# Substitutions in a minibinder against a clostridial 5-formyltetrahydrofolate cyclo-ligase

The target is 5-formyltetrahydrofolate cyclo-ligase from Clostridia.

Target sequence: MDKNEVRQLIMNRRHELSDEDIEMQSELIIDRLKKSDIYKTSENVFLYMSYNREVDTYMLLSQCFMDGKKVYAPKVLSKTQMEFYCLSDENDLVSGYMGIMEPSDICDKAKIRDGLFIMPGLAFDYDFHRIGYGGGFYDRYLSEDNTFIKAALAFDFQLLESIPYEEHDLKPDYIITQTQFIRREN

Starting binder sequence: GIIEMLRLRLAFFREMLAETRAQKEAARQAGDTKEEARFARKEKGVVLGIKHTERLLAKFEAQ

This is the structural model for those sequences.
Amino acid sequence: MDKNEVRQLIMNRRHELSDEDIEMQSELIIDRLKKSDIYKTSENVFLYMSYNREVDTYMLLSQCFMDGKKVYAPKVLSKTQMEFYCLSDENDLVSGYMGIMEPSDICDKAKIRDGLFIMPGLAFDYDFHRIGYGGGFYDRYLSEDNTFIKAALAFDFQLLESIPYEEHDLKPDYIITQTQFIRREN
Amino acid sequence: GIIEMLRLRLAFFREMLAETRAQKEAARQAGDTKEEARFARKEKGVVLGIKHTERLLAKFEAQ
Repeated sequence: MDKNEVRQLIMNRRHELSDEDIEMQSELIIDRLKKSDIYKTSENVFLYMSYNREVDTYMLLSQCFMDGKKVYAPKVLSKTQMEFYCLSDENDLVSGYMGIMEPSDICDKAKIRDGLFIMPGLAFDYDFHRIGYGGGFYDRYLSEDNTFIKAALAFDFQLLESIPYEEHDLKPDYIITQTQFIRREN
Repeated sequence: GIIEMLRLRLAFFREMLAETRAQKEAARQAGDTKEEARFARKEKGVVLGIKHTERLLAKFEAQ
């Protein structure tokens, strides 16, 4: 299968998951992450605001505030540019394009590229290849010098035996599903 | 099921909110500005948890 065929396969499987399953499996994924050393030792957390049947990251946002983490969320600024901004509370999130929540104009741009970075994606494999949504925003953002620990949150059906990849594709350091916590070696 | 789990989560967060607000006020009265700020940030996380849980519960109860 090429990348587009994998995207279609995953989107079809995603539609088969009930809303209840999404929330229950998301809770298991977030619980597994918050108990991990990579979460406990990180002072900074960069996370996406979940939309349309993604792993529900709002409970992670709640936990980050409760634990005193510095939290950053993305805002798309142009067709090619995305930046992260510091959130102080829920009221810093506003509805953006297509109803996806993003940081308001009063939020400060991130001045650091260090900590736990929560990576979105459609498909992953056991060699830690990643297929994203096709926009390249995360690949471009993470191409700049950084010391992030990169963790992907995914449902089990998004983790495949093998997926197509390109040599320069971004890889997570960890993949966390409702049943697995996998660390990339080397 | 999911509705019962969400109702338990909501009750837990509401109890935590009351406790966190009391701790924040005690720190303020003691002049401990670092602890007051810590509990204020915890309070924001608890409020977010409440609001998100309420949105989910409303969604599933309407089904």

All structures and outcomes here are model-based predictions, and none has been tested experimentally.

## 1. Mutant R9M, R41N

With R9M and R41N, predicted affinity roughly holds, and the starting design remains the running best. In binder helix 1, Met9 keeps Arg9's contact with target Met59 but loses its salt bridges to Glu23 and Glu27. In helix 2, Arg41 lies against target Phe65 and hydrogen-bonds to the Lys69 backbone, whereas Asn41 only grazes the surface. Binder Lys44 also loses its salt bridge to target Asp89. These polar contacts appear dispensable.

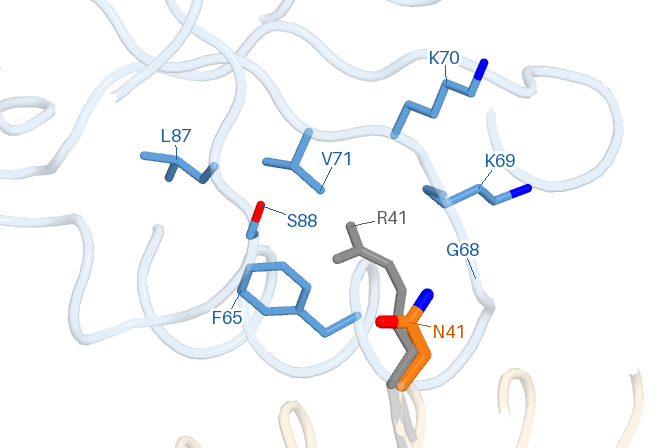
R41N near target Phe65, Gly68 and Lys69, with the old side chain gray, the new one orange and target residues blue. In every panel, a dashed line is a polar contact in that particular model; the text follows the consensus of the predictions, so the two can differ.

## 2. Mutant R9Y, L48V

Predicted binding after R9Y and L48V is sharply reduced, and the mutant has no reliable placement. In the running best, Leu48 of helix 2 sits against target Leu61, Ser62, Phe65 and Glu90. The shorter valine may underfill this largely nonpolar patch, although replacing Arg9 could also contribute.

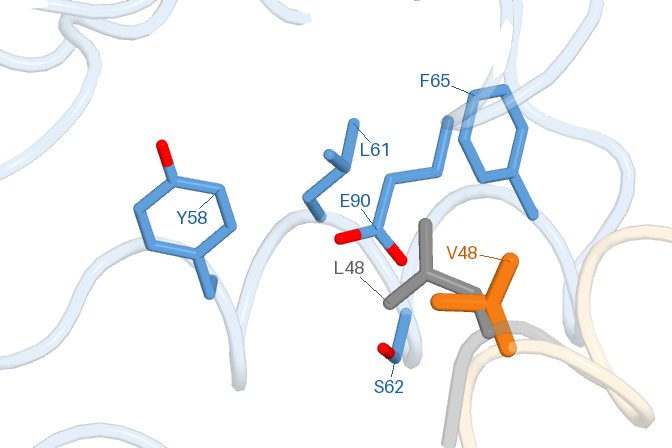
L48V beside target Leu61, Ser62, Phe65 and Glu90.

## 3. Mutant R9K, L48A

The R9K, L48A mutant's modelled affinity is far lower than that of the running best, and its binding mode is uncertain. Lysine preserves the charge at binder position 9, while alanine removes most of Leu48's packing surface. L48A is therefore the likelier cause, though it is not isolated.

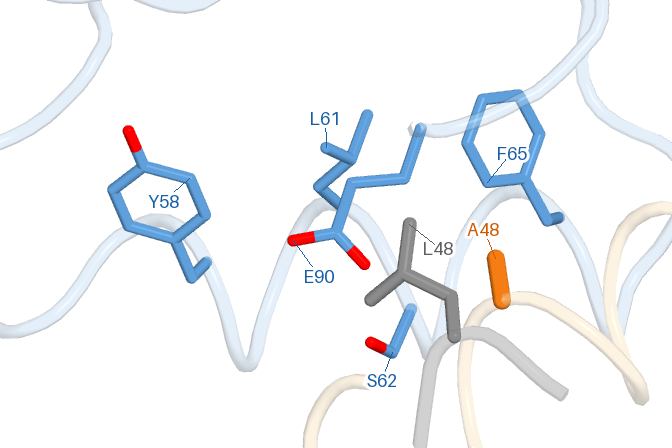
L48A beside target Leu61, Ser62, Phe65 and Glu90.

## 4. Mutant K59G

The substitution K59G is predicted to be about neutral for binding and is not carried forward. Lys59, late in binder helix 2, forms a salt bridge with target Asp19, whereas Gly59 makes no lasting contact. Water may screen this peripheral charge pair enough that it contributes little.

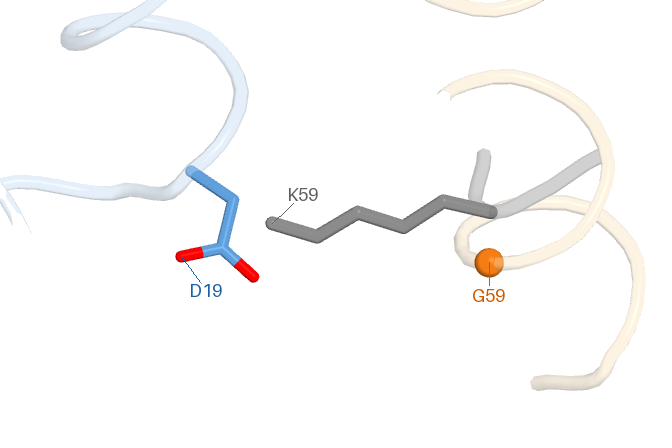
K59G beside target Asp19.

## 5. Mutant K44R, R55D

As a result of K44R and R55D, both in helix 2, predicted affinity decreases. Arg44 still touches target Asp89 but trades Lys44's salt bridge for a hydrogen bond to the target's Ser88 backbone. Asp55 loses Arg55's salt bridge to target Glu90, while binder Gln63 gains a hydrogen bond to target Asp19. Lost charge pairing, or added negative charge near an acidic surface, could explain the decline.

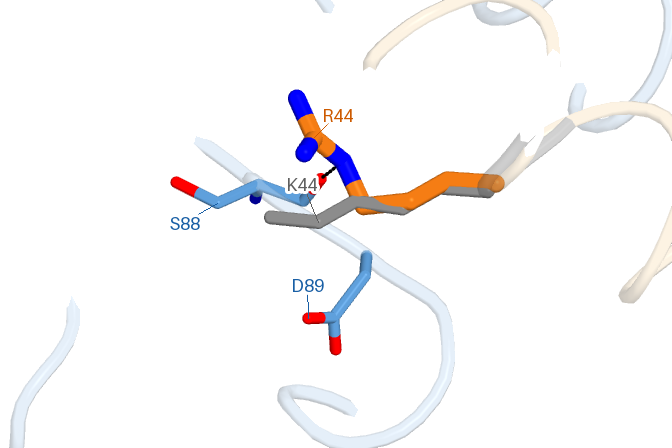
K44R beside target Ser88 and Asp89.

## 6. Mutant G45W

Computed binding after G45W is greatly reduced. Gly45, in binder helix 2, approaches closely enough for its backbone to hydrogen-bond to target Ser62. The mutant yields no dependable complex, probably because this close approach leaves no room for an indole ring.

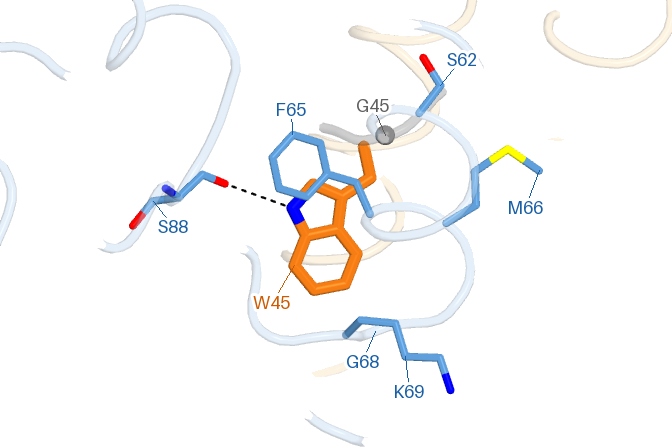
G45W among target Ser62, Phe65 and Met66.

## 7. Mutant G45N, F60A

Compared with the running best, the G45N, F60A mutant has much lower predicted affinity. Its contacts cannot be assigned. Asparagine may crowd target Ser62, while alanine removes the ring at the end of helix 2 that rests on target Asp19 and Glu20. Either could contribute.

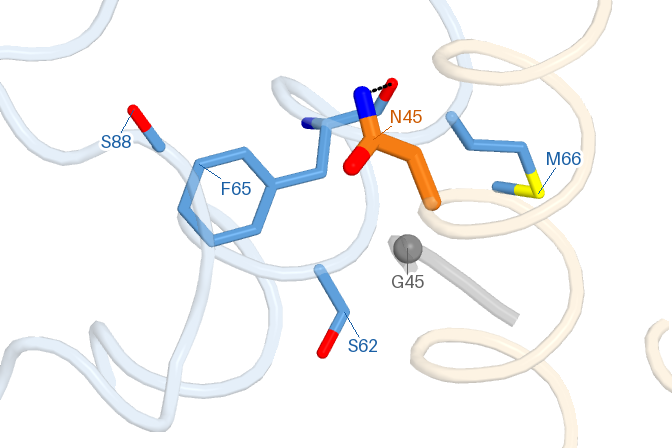
G45N among target Ser62, Phe65 and Met66.

## 8. Mutant K44L, G45V

For K44L with G45V, the computed verdict is strongly destabilizing for binding, and no credible bound arrangement emerges. Leucine cannot reproduce Lys44's salt bridge to target Asp89, and branched valine may push helix 2 away from target Ser62. Mutant 1 tolerates losing that bridge, so suspicion falls mainly on Val45.

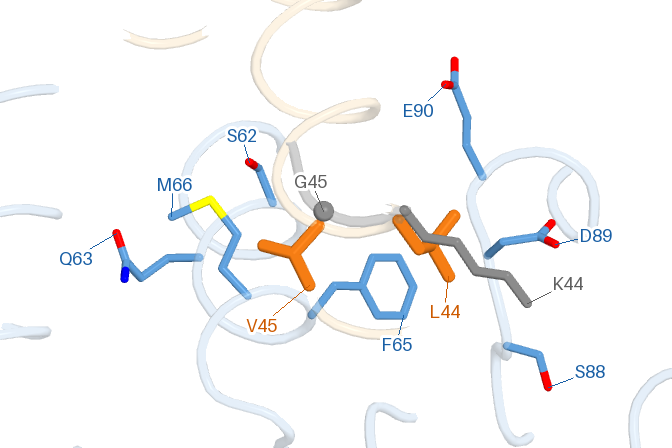
G45V and K44L, laid onto the earlier design's pose, near target Ser62, Phe65, Met66 and Asp89.

## 9. Mutant G45S

As a result of G45S, expected affinity falls steeply, and the binder's position becomes uncertain. Serine is small and can form hydrogen bonds, yet it cannot stand in for glycine beside target Ser62. This suggests that the site lacks space for even a short side chain.

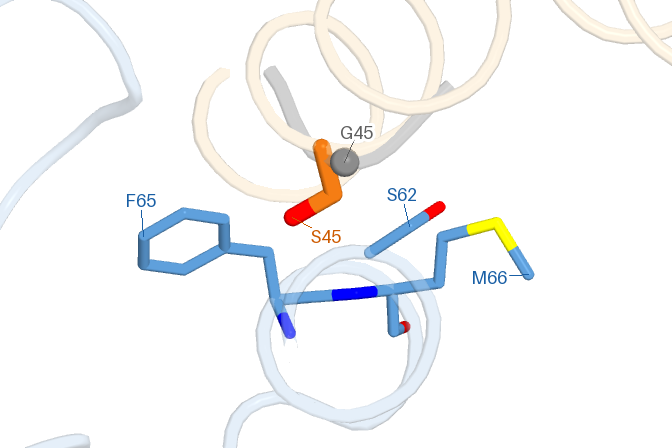
G45S, laid onto the earlier design's pose, near target Ser62, Phe65 and Met66.

## 10. Mutant K51H

Predicted binding after K51H is improved, and this mutant becomes the running best. Lys51, in binder helix 2, only brushes target Glu90, whereas His51 rests against it and forms a hydrogen bond. The compact imidazole plausibly holds a donor near the carboxylate more steadily than flexible lysine does.

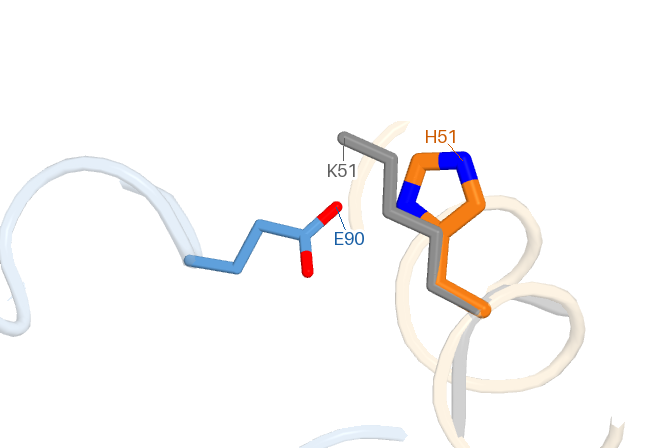
K51H beside target Glu90.

## 11. Mutant G45I, F60Y

The G45I, F60Y mutant's computed affinity is far below that of the new running best, with no trustworthy placement. Tyrosine retains the ring with which Phe60 meets target Asp19, Glu20 and Glu23. Isoleucine's bulk beside target Ser62 is the more probable cause, given the single substitutions at Gly45.

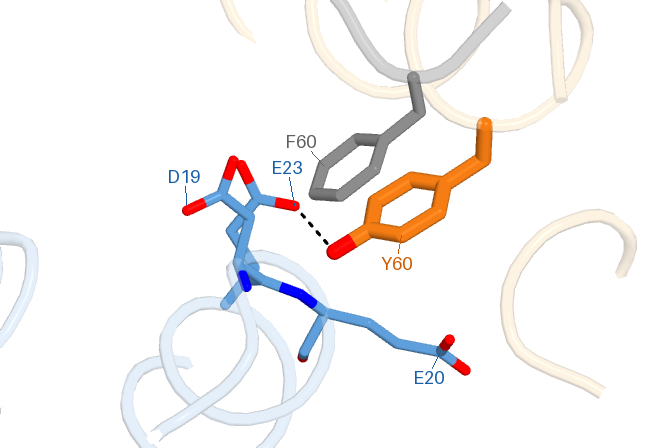
F60Y beside target Asp19, Glu20 and Glu23.

## 12. Mutant G45H

The substitution G45H is modelled as severely destabilizing for binding. No well-defined interface replaces the one in which binder Gly45 bonds to target Ser62. Like tryptophan, histidine presumably holds the binder and target helices apart.

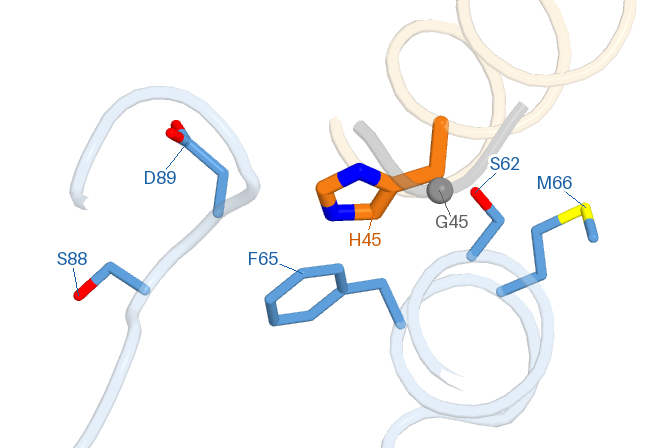
G45H among target Ser62, Phe65 and Met66.

## 13. Mutant R41S, H52Y

As a result of R41S and H52Y, predicted affinity increases, and both join His51 in the running best. Ser41 hydrogen-bonds to the backbone of target Phe65, replacing Arg41's packing there and its bond to the target's Lys69 backbone. Binder Lys44 exchanges its salt bridge with target Asp89 for a hydrogen bond to the Ser88 backbone.

Further along helix 2, Tyr52 keeps His52's hydrogen bond to target Asp56 and its contacts with Asp56, Tyr58 and Met59. The larger ring may cover this patch better, or serine may fit more easily than arginine, but neither substitution can be credited alone.

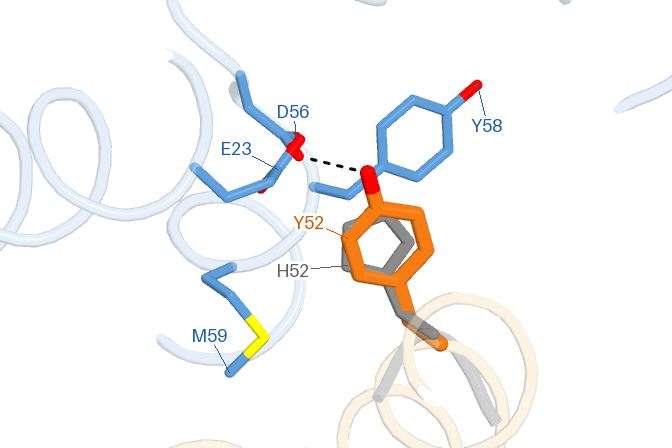
H52Y among target Glu23, Asp56, Tyr58 and Met59.

## 14. Mutant R9Y, L48Y

Modelled binding after R9Y and L48Y is much reduced, and the new contacts are unresolved. In the running best, Arg9 pairs with target Glu27 and touches Met59. Tyrosine removes that charge, and at binder position 48 it may be too large for the patch around target Leu61 and Phe65.

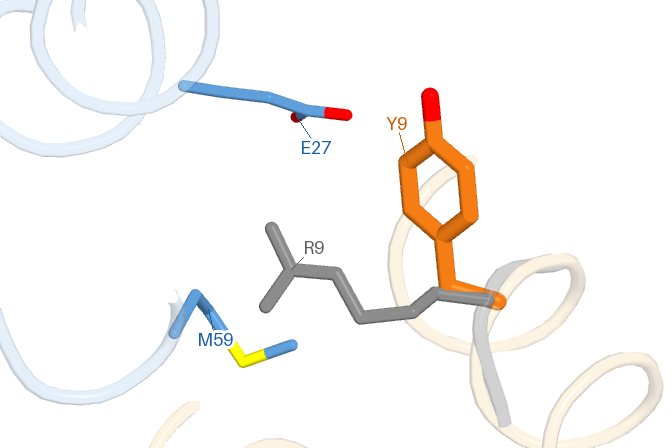
R9Y, laid onto the earlier design's pose, near target Glu27 and Met59.

## 15. Mutant G45L, Q63H

The G45L, Q63H mutant is expected to bind far more weakly than the running best, and it finds no convincing orientation. Gln63, at the binder's C-terminus, scarcely reaches target Asp19, so crowding of target Ser62 by Leu45 is the more plausible explanation.

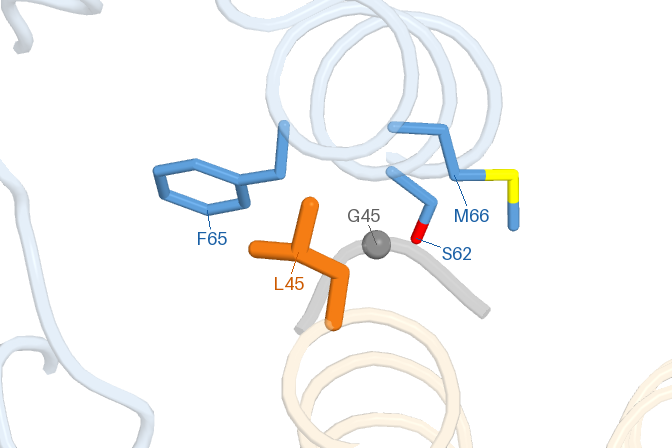
G45L among target Ser62, Phe65 and Met66.

## 16. Mutant L48N

For L48N, the predicted verdict is strongly destabilizing for binding, with no reliable complex. Asparagine is close to leucine in size but polar, and burying its amide against target Leu61 and Phe65 is probably costly. Here the loss can be assigned to binder position 48 alone.

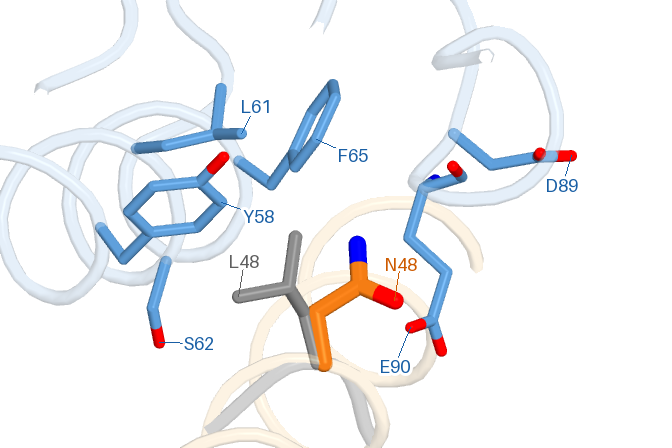
L48N, laid onto the earlier design's pose, near target Leu61, Ser62, Phe65 and Glu90.

## 17. Mutant S41I, G45T

As a result of S41I and G45T, computed affinity drops sharply, leaving the bound geometry undetermined. Isoleucine puts nonpolar bulk where Ser41 bonds to the backbone of target Phe65. Threonine adds a branched side chain beside target Ser62, which may be enough to explain the loss.

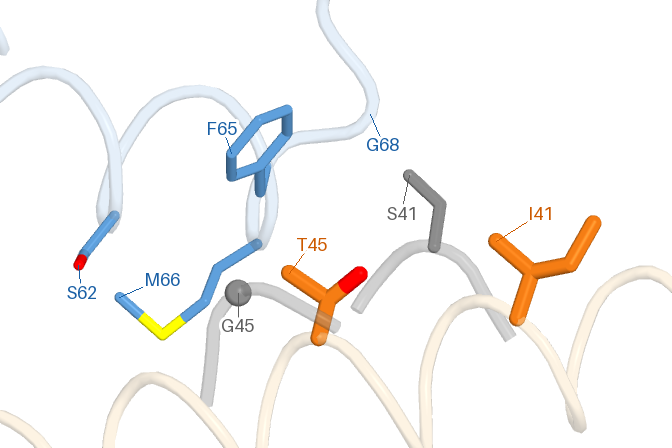
G45T and S41I near target Ser62, Phe65, Met66 and Gly68.

## The final design and what the target favors

The best design overall is mutant 13, which carries R41S, K51H and H52Y. Its interface is modelled with confidence, and its predicted binding is far better than that of the starting design.

Final binder sequence: GIIEMLRLRLAFFREMLAETRAQKEAARQAGDTKEEARFASKEKGVVLGIHYTERLLAKFEAQ

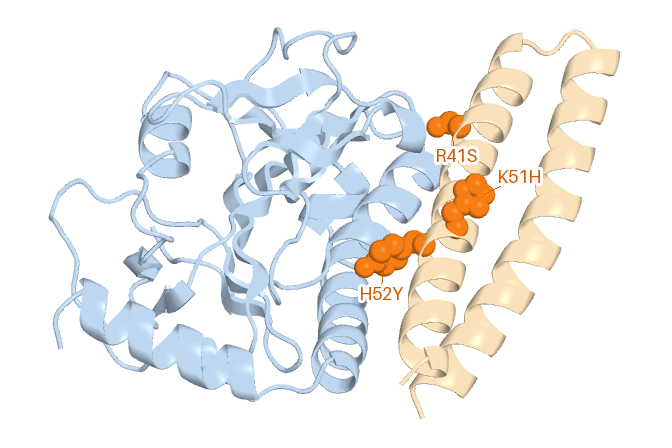
The final complex, with the target pale blue, the binder pale orange and the side chains that differ from the start as orange spheres.

The predictions favor a binder helix lying close against target Ser62, Phe65 and Met66, with glycine at position 45 and nonpolar leucine at 48. Around this core, they favor rings that both pack and hydrogen-bond: His51 against target Glu90, and Tyr52 against target Asp56, Tyr58 and Met59. Tyr52 is supported only together with the small, polar Ser41. Binder Phe13, Met16 and Val46 add nonpolar contact with target Met66, though their importance is untested.

Salt bridges appear less decisive: those from binder Arg9 and Lys59 can be lost at little predicted cost, although K44R with R55D is unfavorable. Above all, the predictions argue against adding a side chain at position 45 or making position 48 polar. Smaller or aromatic residues at 48 also look unfavorable, but that evidence comes only from double mutants.